The target is phosphopantetheine adenylyltransferase from Macrococcus caseolyticus.

Target sequence: MKNIAVIPGSFDPITLGHLDIIKRSAGLFDVVHVSVLNNASKQGFFTIEERIEMISEAVKDIPNVEVEYFQGLLVDYCNKVGAKQIVRGLRAVSDFEYEMQLTSMNKKLDDDLETLYMMTNNQYSFISSSMTKDVAKYGGDVSSIVPPNVELALKQKYAEINRRP

Starting minibinder sequence: DDDDEEEFEELLALYRELKRRSEPVAVRGQAGWRTPSGRLAVDVGAEFSPDGRPTEVMFQYRDPDTGEWVAVIFDEDSDADEVREILEDLLRNQ

Structure prediction before any mutation:
Amino acid sequence: MKNIAVIPGSFDPITLGHLDIIKRSAGLFDVVHVSVLNNASKQGFFTIEERIEMISEAVKDIPNVEVEYFQGLLVDYCNKVGAKQIVRGLRAVSDFEYEMQLTSMNKKLDDDLETLYMMTNNQYSFISSSMTKDVAKYGGDVSSIVPPNVELALKQKYAEINRRP
Amino acid sequence: DDDDEEEFEELLALYRELKRRSEPVAVRGQAGWRTPSGRLAVDVGAEFSPDGRPTEVMFQYRDPDTGEWVAVIFDEDSDADEVREILEDLLRNQ
């Protein structure tokens, strides 16, 4: 019986905080699906193809990580890949209690799919995709908050944007 | 940037109101909720800053016309008017 987990997210882009959660999950589960959720109502900063490429490069040395995008309901996707756990990151205990208050009534409903909350490593607790793009937008150094290939992609993307009148 | 943060906080408040006014239901054996507009929804996840403030929210709801699940992801970079319209539509009592 394989323990399979899904880590869903926009990953626009993947950060070192995401990568930490992915690496730790790969140590706990037989297979980890890093699954890009497509927001049909807006286009992201990076295309889905760009995001998949950046994630795949960042995890290339982790053999039990699968990288893909999905459409449709998350629970249907999890059933398709045989996942019984969804992994989400938390940076502090207060985040967990707040989320529990917002969704605690729903936990009375029985199901086989469970969400596992994993505390973010303190060194990555300030990192988000949005902050990363803000830092890069103003020419800041992102080398300590994203993988090297993402740093390059951010620089190239803003160079393209700045060249267009 | 203060305007973007203010707009995002307004979206978060609207999302919290949506969740508060929604009824818990089972969706494919998973905990979900039914909006005041009658639509089925599920949370996907959220990202948080170190001080506990959400920085990105992700959920899905079922389009009643097509039966397809629509993902909604919003953060400070999102078009606030577009997200507000979606959240208000989900709140609209039918």
């Amino acid at each position: 019986m394989k323990n399979i987990a899904v880590i869903p997210g926009s990953f626009d882009p993947i950060t070192l905080g995401h990568l930490d959660i992915i690496k730790r999950s790969a140590g706990l589960f037989d297979v980890v699906h890093v699954s890009v959720l497509n927001n049909a109502s807006k286009q992201g900063f990076f295309t889905i193809e760009e995001r998949i490429e950046m994630i795949s490069e960042a995890v290339k040395d982790i053999p039990n990580v699968e990288v893909e995008y999905f459409q449709g309901l998350l629970v249907d996707y999890c059933n398709k890949v045989g996942a019984k756990q969804i992994v989400r990151g938390l940076r502090a205990v207060s985040d967990f209690e707040y989320e529990m208050q917002l969704t605690s009534m729903n936990k009375k409903l029985d199901d086989d799919l469970e969400t596992l909350y994993m505390m973010t490593n303190n060194q990555y607790s300030f990192i988000s995709s949005s902050m990363t793009k803000d830092v890069a937008k103003y020419g800041g150094d992102v080398s300590s908050i994203v993988p090297p290939n993402v740093e390059l992609a951010l620089k190239q993307k803003y160079a393209e944007i700045n060249r267009r009148p | 940037d203060d305007d973007d943060e203010e707009e995002f906080e307004e979206l978060l408040a609207l999302y919290r109101e949506l969740k508060r006014r929604s009824e818990p239901v089972a969706v494919r054996g998973q905990a979900g909720w039914r909006t005041p507009s009658g639509r089925l929804a599920v949370d996907v996840g959220a990202e948080f800053s170190p001080d506990g403030r959400p920085t990105e929210v992700m959920f899905q709801y079922r389009d009643p016309d097509t039966g397809e699940w629509v993902a909604v992801i919003f953060d400070e970079d999102s078009d606030a008017d577009e997200v507000r319209e979606i959240l208000e539509d989900l709140l609209r009592n039918q």

All structures described here, and all gains, losses and ties in binding, are computed rather than measured.

The first variant carries E56M in strand 4 of the binder, and in the modelled complex it binds about as favorably as the starting design. Glu56 hydrogen bonds to target Ser10, whereas methionine only grazes it. That bond may contribute little, or contacts gained elsewhere may offset its loss. The starting design remains the running best.

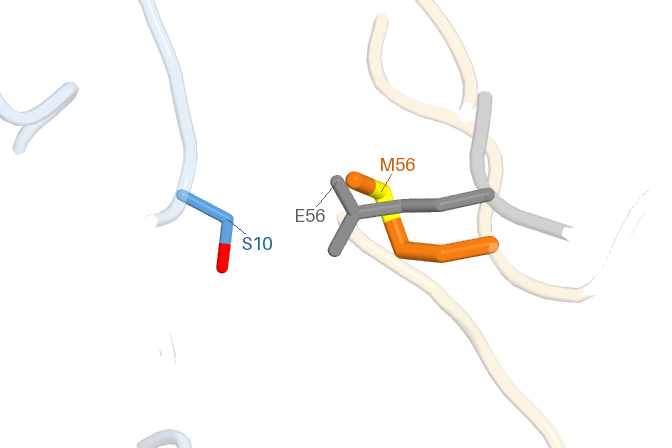
E56M beside target Ser10, with the old side chain in gray, the new one in orange and the target in blue. In every panel, a dashed line is a polar contact in that particular model; a bond that most other predictions lack is treated as absent in the text.

After V44D in strand 3, the predicted affinity is lower. Binder Val44 rests against target Pro8 and Leu37, and aspartate exchanges this packing for a backbone hydrogen bond to target Arg88. A charged group is probably costly to bury against these nonpolar residues, and the substitution is dropped.

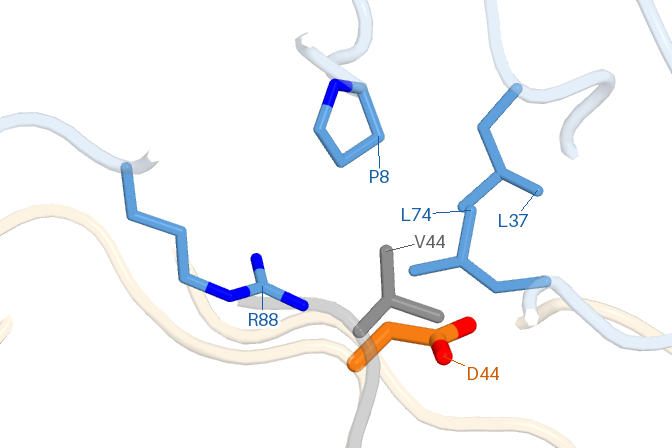
V44D with target Pro8, Leu37, Leu74 and Arg88.

Applied together, S49Y and I73T are predicted to be roughly binding-neutral, and neither is kept. In a binder loop, Tyr49 replaces a backbone hydrogen bond to target Arg91 with packing against Phe126 and a hydrogen bond to Ser128. In strand 5, Thr73 still bonds to target Asn39 but lacks the isoleucine's packing against Ser10, Leu37 and Asn39. A gain at one site could be masking a loss at the other.

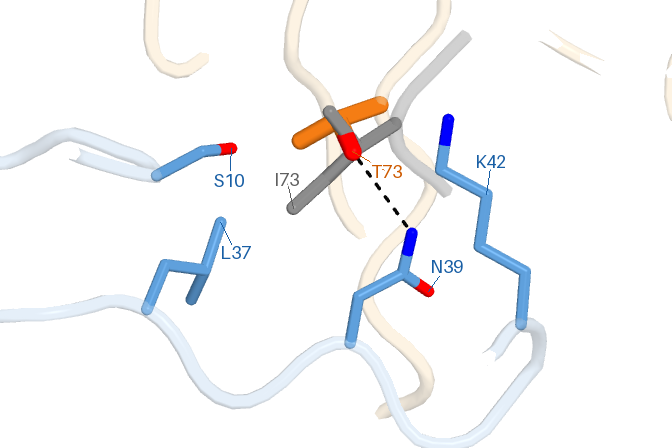
I73T with target Ser10, Leu37, Asn39 and Lys42.

In the computed complex, the A71S variant binds more favorably than the running best and replaces it. Ala71, in binder strand 5, lies against target Leu37, while the more polar serine makes only glancing contact with target Leu37 through Ala40. These contacts do not explain the gain.

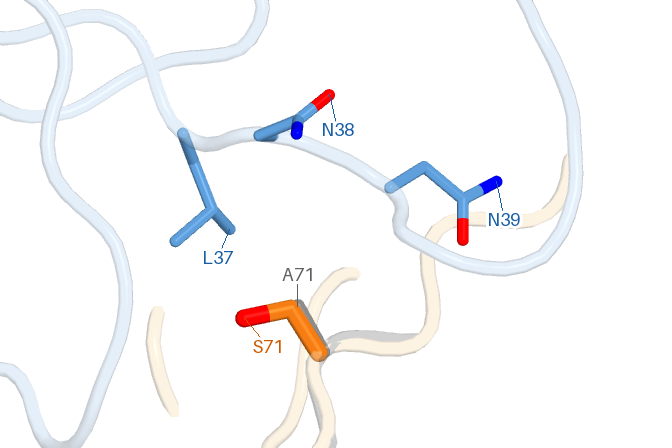
A71S with target Leu37, Asn38 and Asn39.

After K19Y in helix 1 and T55W and Q60F in strand 4, the predicted affinity is far lower, and all three are discarded. The variant cannot be placed reliably on the target, so its contacts are unknown. In the running best, Lys19 bonds to the backbone of target Leu102, Thr55 brushes target Ser128, and Gln60 bonds to the backbone of target Gly72 and Leu74. Lost hydrogen bonds and added aromatic bulk are both plausible causes, though no one substitution can be blamed.

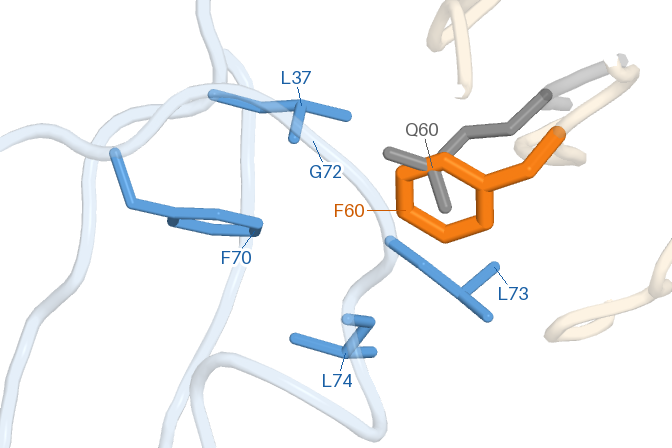
Q60F with target Leu37, Phe70, Gly72, Leu73 and Leu74.

Applied to the running best, P50A and S71A have about no net effect on predicted binding and are not retained. Binder loop position 50 contacts target Phe126 with either side chain, and Ala71 regains its packing against target Leu37. Since serine was favored when tested alone, P50A may be compensating for the reversion.

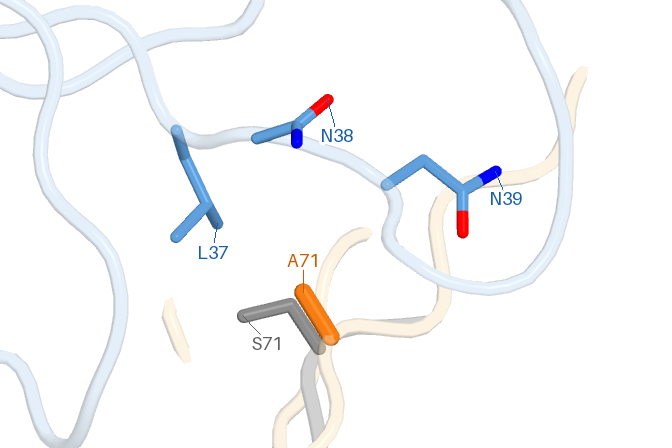
S71A with target Leu37, Asn38 and Asn39.

Modelled with the target, the W69M variant binds far less favorably than the running best. Trp69, in binder strand 5, covers target Gly72 and Leu73, and with methionine no dependable binding arrangement emerges. The broad, rigid indole probably fits this glycine-containing loop in a way that a thin, flexible chain cannot. Trp69 stays.

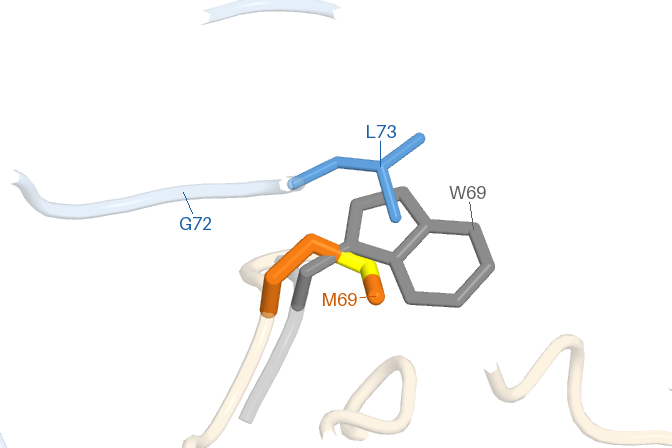
W69M with target Gly72 and Leu73.

After A46F, T55K and S71A, the computed affinity is far lower, and the running best stands. In binder strand 3, Ala46 scarcely reaches target Arg88, whereas Phe46 presses against target Glu99 and Leu102. Binder Lys55 finds no lasting partner, and Ala71 again meets target Leu37. Elsewhere, binder Tyr15 and Lys19 lose target Leu102, and binder Met58 loses target Leu37. The ring may displace its neighbors, but its effect is not isolated.

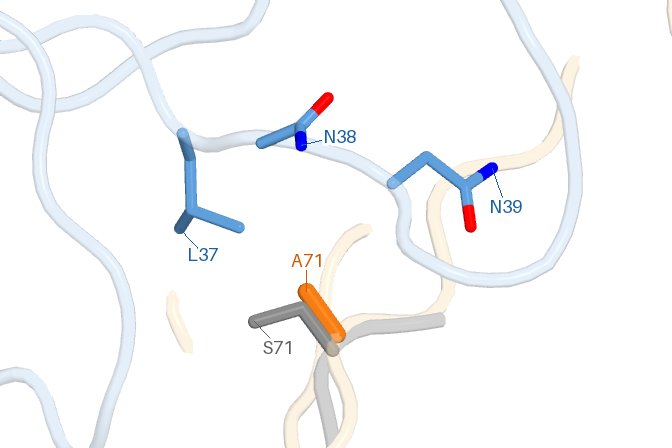
S71A beside target Leu37, Asn38 and Asn39.

Introduced together in the binder's loops, R28K and E76K favor predicted binding and are carried forward. Lys28 preserves the arginine's salt bridge to target Asp76 and its packing against Leu73 and Val75, and adds packing against Asp76. Binder Glu76 only skims target Ser130, whereas Lys76 forms a salt bridge with target Asp134. The new charge pair is a plausible source of the gain, although either substitution could contribute.

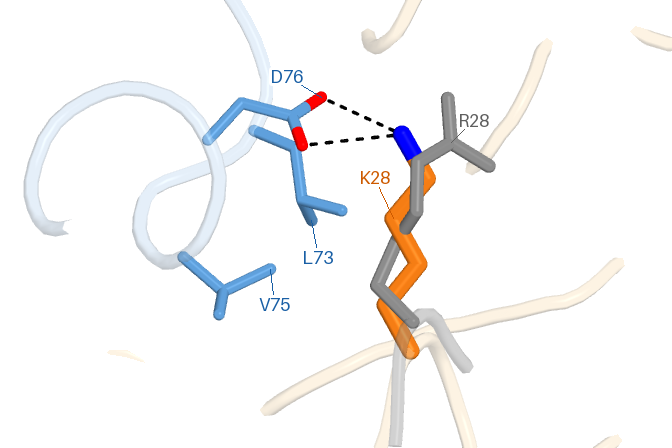
R28K with target Leu73, Val75 and Asp76.

In the modelled complex, the variant with Q30S, A31P and S71A binds less favorably than the running best and is dropped. In binder strand 2, Ser30 retains target Val75 and Asp111 but loses the longer glutamine's contacts with Leu113, while Pro31 tightens a light contact with target Ser104 and Leu109. Binder Ser71 now shares a backbone hydrogen bond with target Ala40, which alanine trades for bonds to Asn39 and Ser41. Binder Gln60 and Ile73 also lose some packing, so the cost may be spread over several sites.

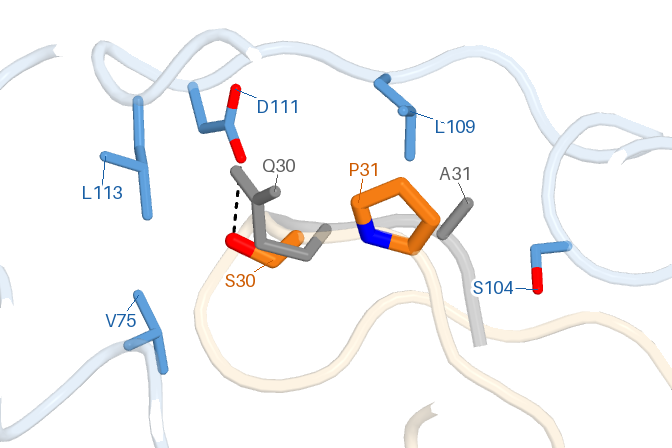
Q30S and A31P with target Val75, Ser104, Leu109, Asp111 and Leu113.

After I73T alone, the predicted affinity is lower, and isoleucine stays. Binder Thr73 keeps the packing and backbone hydrogen bond with target Asn39 but gives up Ser10 and Leu37. This patch appears to prefer a nonpolar side chain. The earlier tie may therefore reflect compensation by S49Y, though the surrounding sequence has since changed.

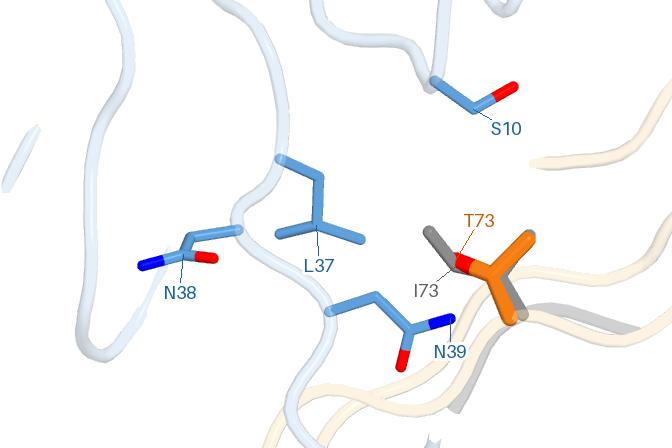
I73T with target Ser10, Leu37, Asn38 and Asn39.

Applied to the running best, D43E, V70Q and S71A probably disfavor predicted binding and are not adopted. In binder strand 3, Glu43 reaches target Tyr98 and Leu102, where the shorter aspartate only grazed Arg88 and Met100. In strand 5, Gln70 loses the valine's faint contact with target Ala40, and Ala71 loses the backbone bond to the same residue. These losses, along with that of binder Lys28 against target Val75, may outweigh the new contacts.

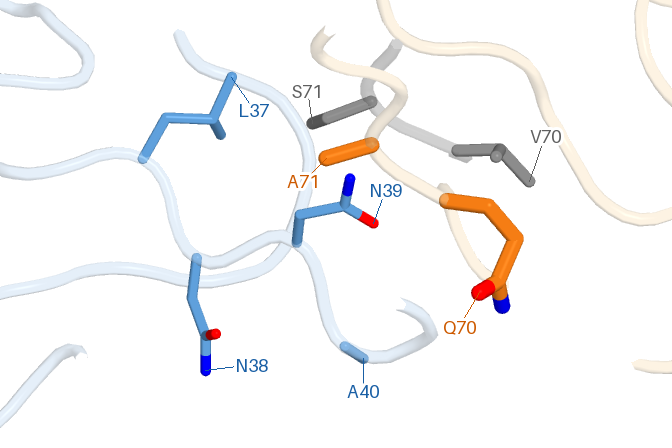
S71A and V70Q with target Leu37, Asn38, Asn39 and Ala40.

In the computed complex, the variant with R16E, A31P and T55D binds more favorably and becomes the running best. In binder helix 1, Arg16 hardly meets target Glu99, whereas Glu16 hydrogen bonds to target Tyr98 and lies against Leu102. Binder Pro31 settles against target Leu109, and Asp55 turns a marginal contact with target Ser128 into a hydrogen bond while also contacting Ser130. Carboxylates are good acceptors for hydroxyl groups, which may explain the gain, but the three effects cannot be separated.

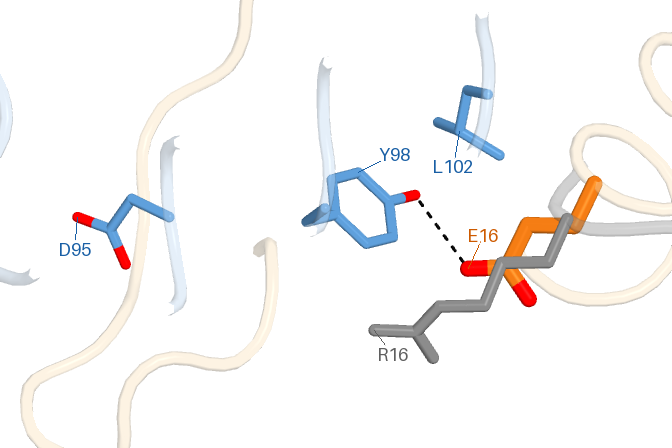
R16E with target Asp95, Tyr98 and Leu102.

After D77Y, the predicted affinity is slightly higher, and the substitution is kept. Asp77, in a binder loop, has no persistent target contact in the running best. Tyrosine lies along target Lys133 and Asp134 and hydrogen bonds to both the backbone and side chain of the latter. It likely helps by reaching this helix and removing a negative charge near an acidic residue.

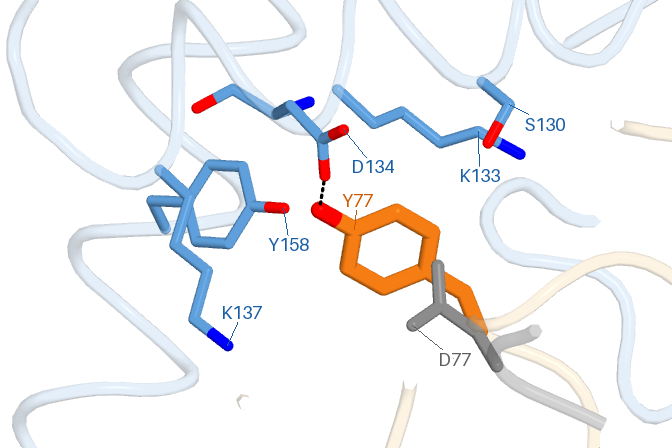
D77Y with target Ser130, Lys133, Asp134, Lys137 and Tyr158.

Added together, D43P, V70Q and I73V slightly favor predicted binding, and all are carried forward. Binder positions 43 and 70 remain in marginal contact with target Arg88 and Ala40, respectively. Val73 loses target Asn39 but, unlike the similarly sized threonine, holds on to Ser10 and Leu37. This fits a nonpolar preference at position 73, although the contacts leave the small gain unexplained.

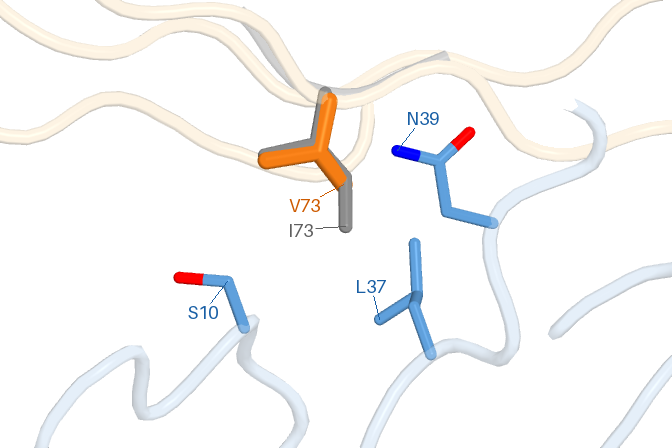
I73V with target Ser10, Leu37 and Asn39.

Modelled with the target, the S49D variant binds about as favorably as the running best, which is retained. Binder Ser49 has a backbone hydrogen bond to target Arg91, while aspartate only brushes that residue and forms no salt bridge despite its opposite charge. New hydrogen bonds elsewhere, to target Lys42 and Tyr138, may balance the loss.

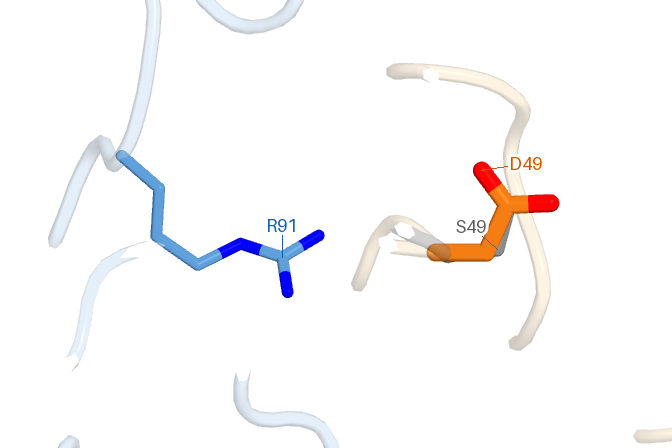
S49D with target Arg91.

The best design overall carries R16E, R28K, A31P, D43P, T55D, V70Q, A71S, I73V, E76K and D77Y. It is predicted to bind far more favorably than the starting design, through a confidently modelled interface.

Final sequence: DDDDEEEFEELLALYEELKRRSEPVAVKGQPGWRTPSGRLAVPVGAEFSPDGRPDEVMFQYRDPDTGEWQSVVFDKYSDADEVREILEDLLRNQ

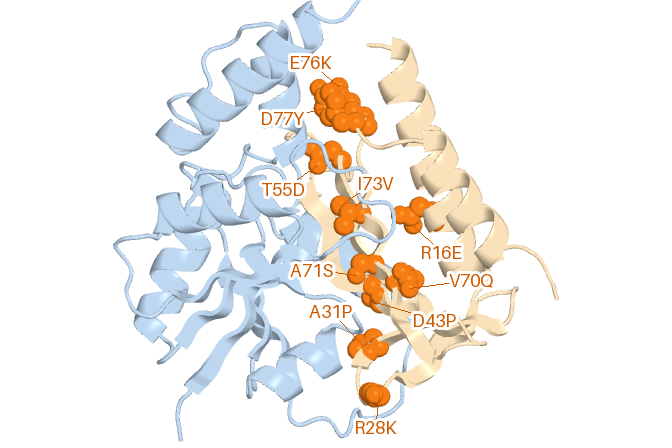
The final complex, with the target in pale blue, the binder in pale orange and side chains that differ from the start as orange spheres.

The predictions favor a binder whose strands present uncharged, mostly nonpolar side chains to target Pro8 through Ser10 and Leu37, here Val44, Met58 and valine or isoleucine at 73, with a small serine at 71. They also favor a broad aromatic, binder Trp69, over target Gly72 and Leu73, alongside binder Gln60 bonding to the target backbone. Binder Phe48 packs against target Arg91, Asp95 and Tyr98, though its contribution is untested.

Around this center, the favored designs place lysines at binder positions 28 and 76 opposite target Asp76 and Asp134, carboxylates at 16 and 55 opposite target Tyr98 and Ser128, and a tyrosine at 77 along target Lys133 and Asp134. Of these, only the tyrosine is tested alone. The predictions argue against a negative charge at binder position 44, threonine at 73 and methionine in place of Trp69. Less certainly, since the evidence comes from combined substitutions, they also argue against new aromatic bulk at positions 19, 46, 55 and 60.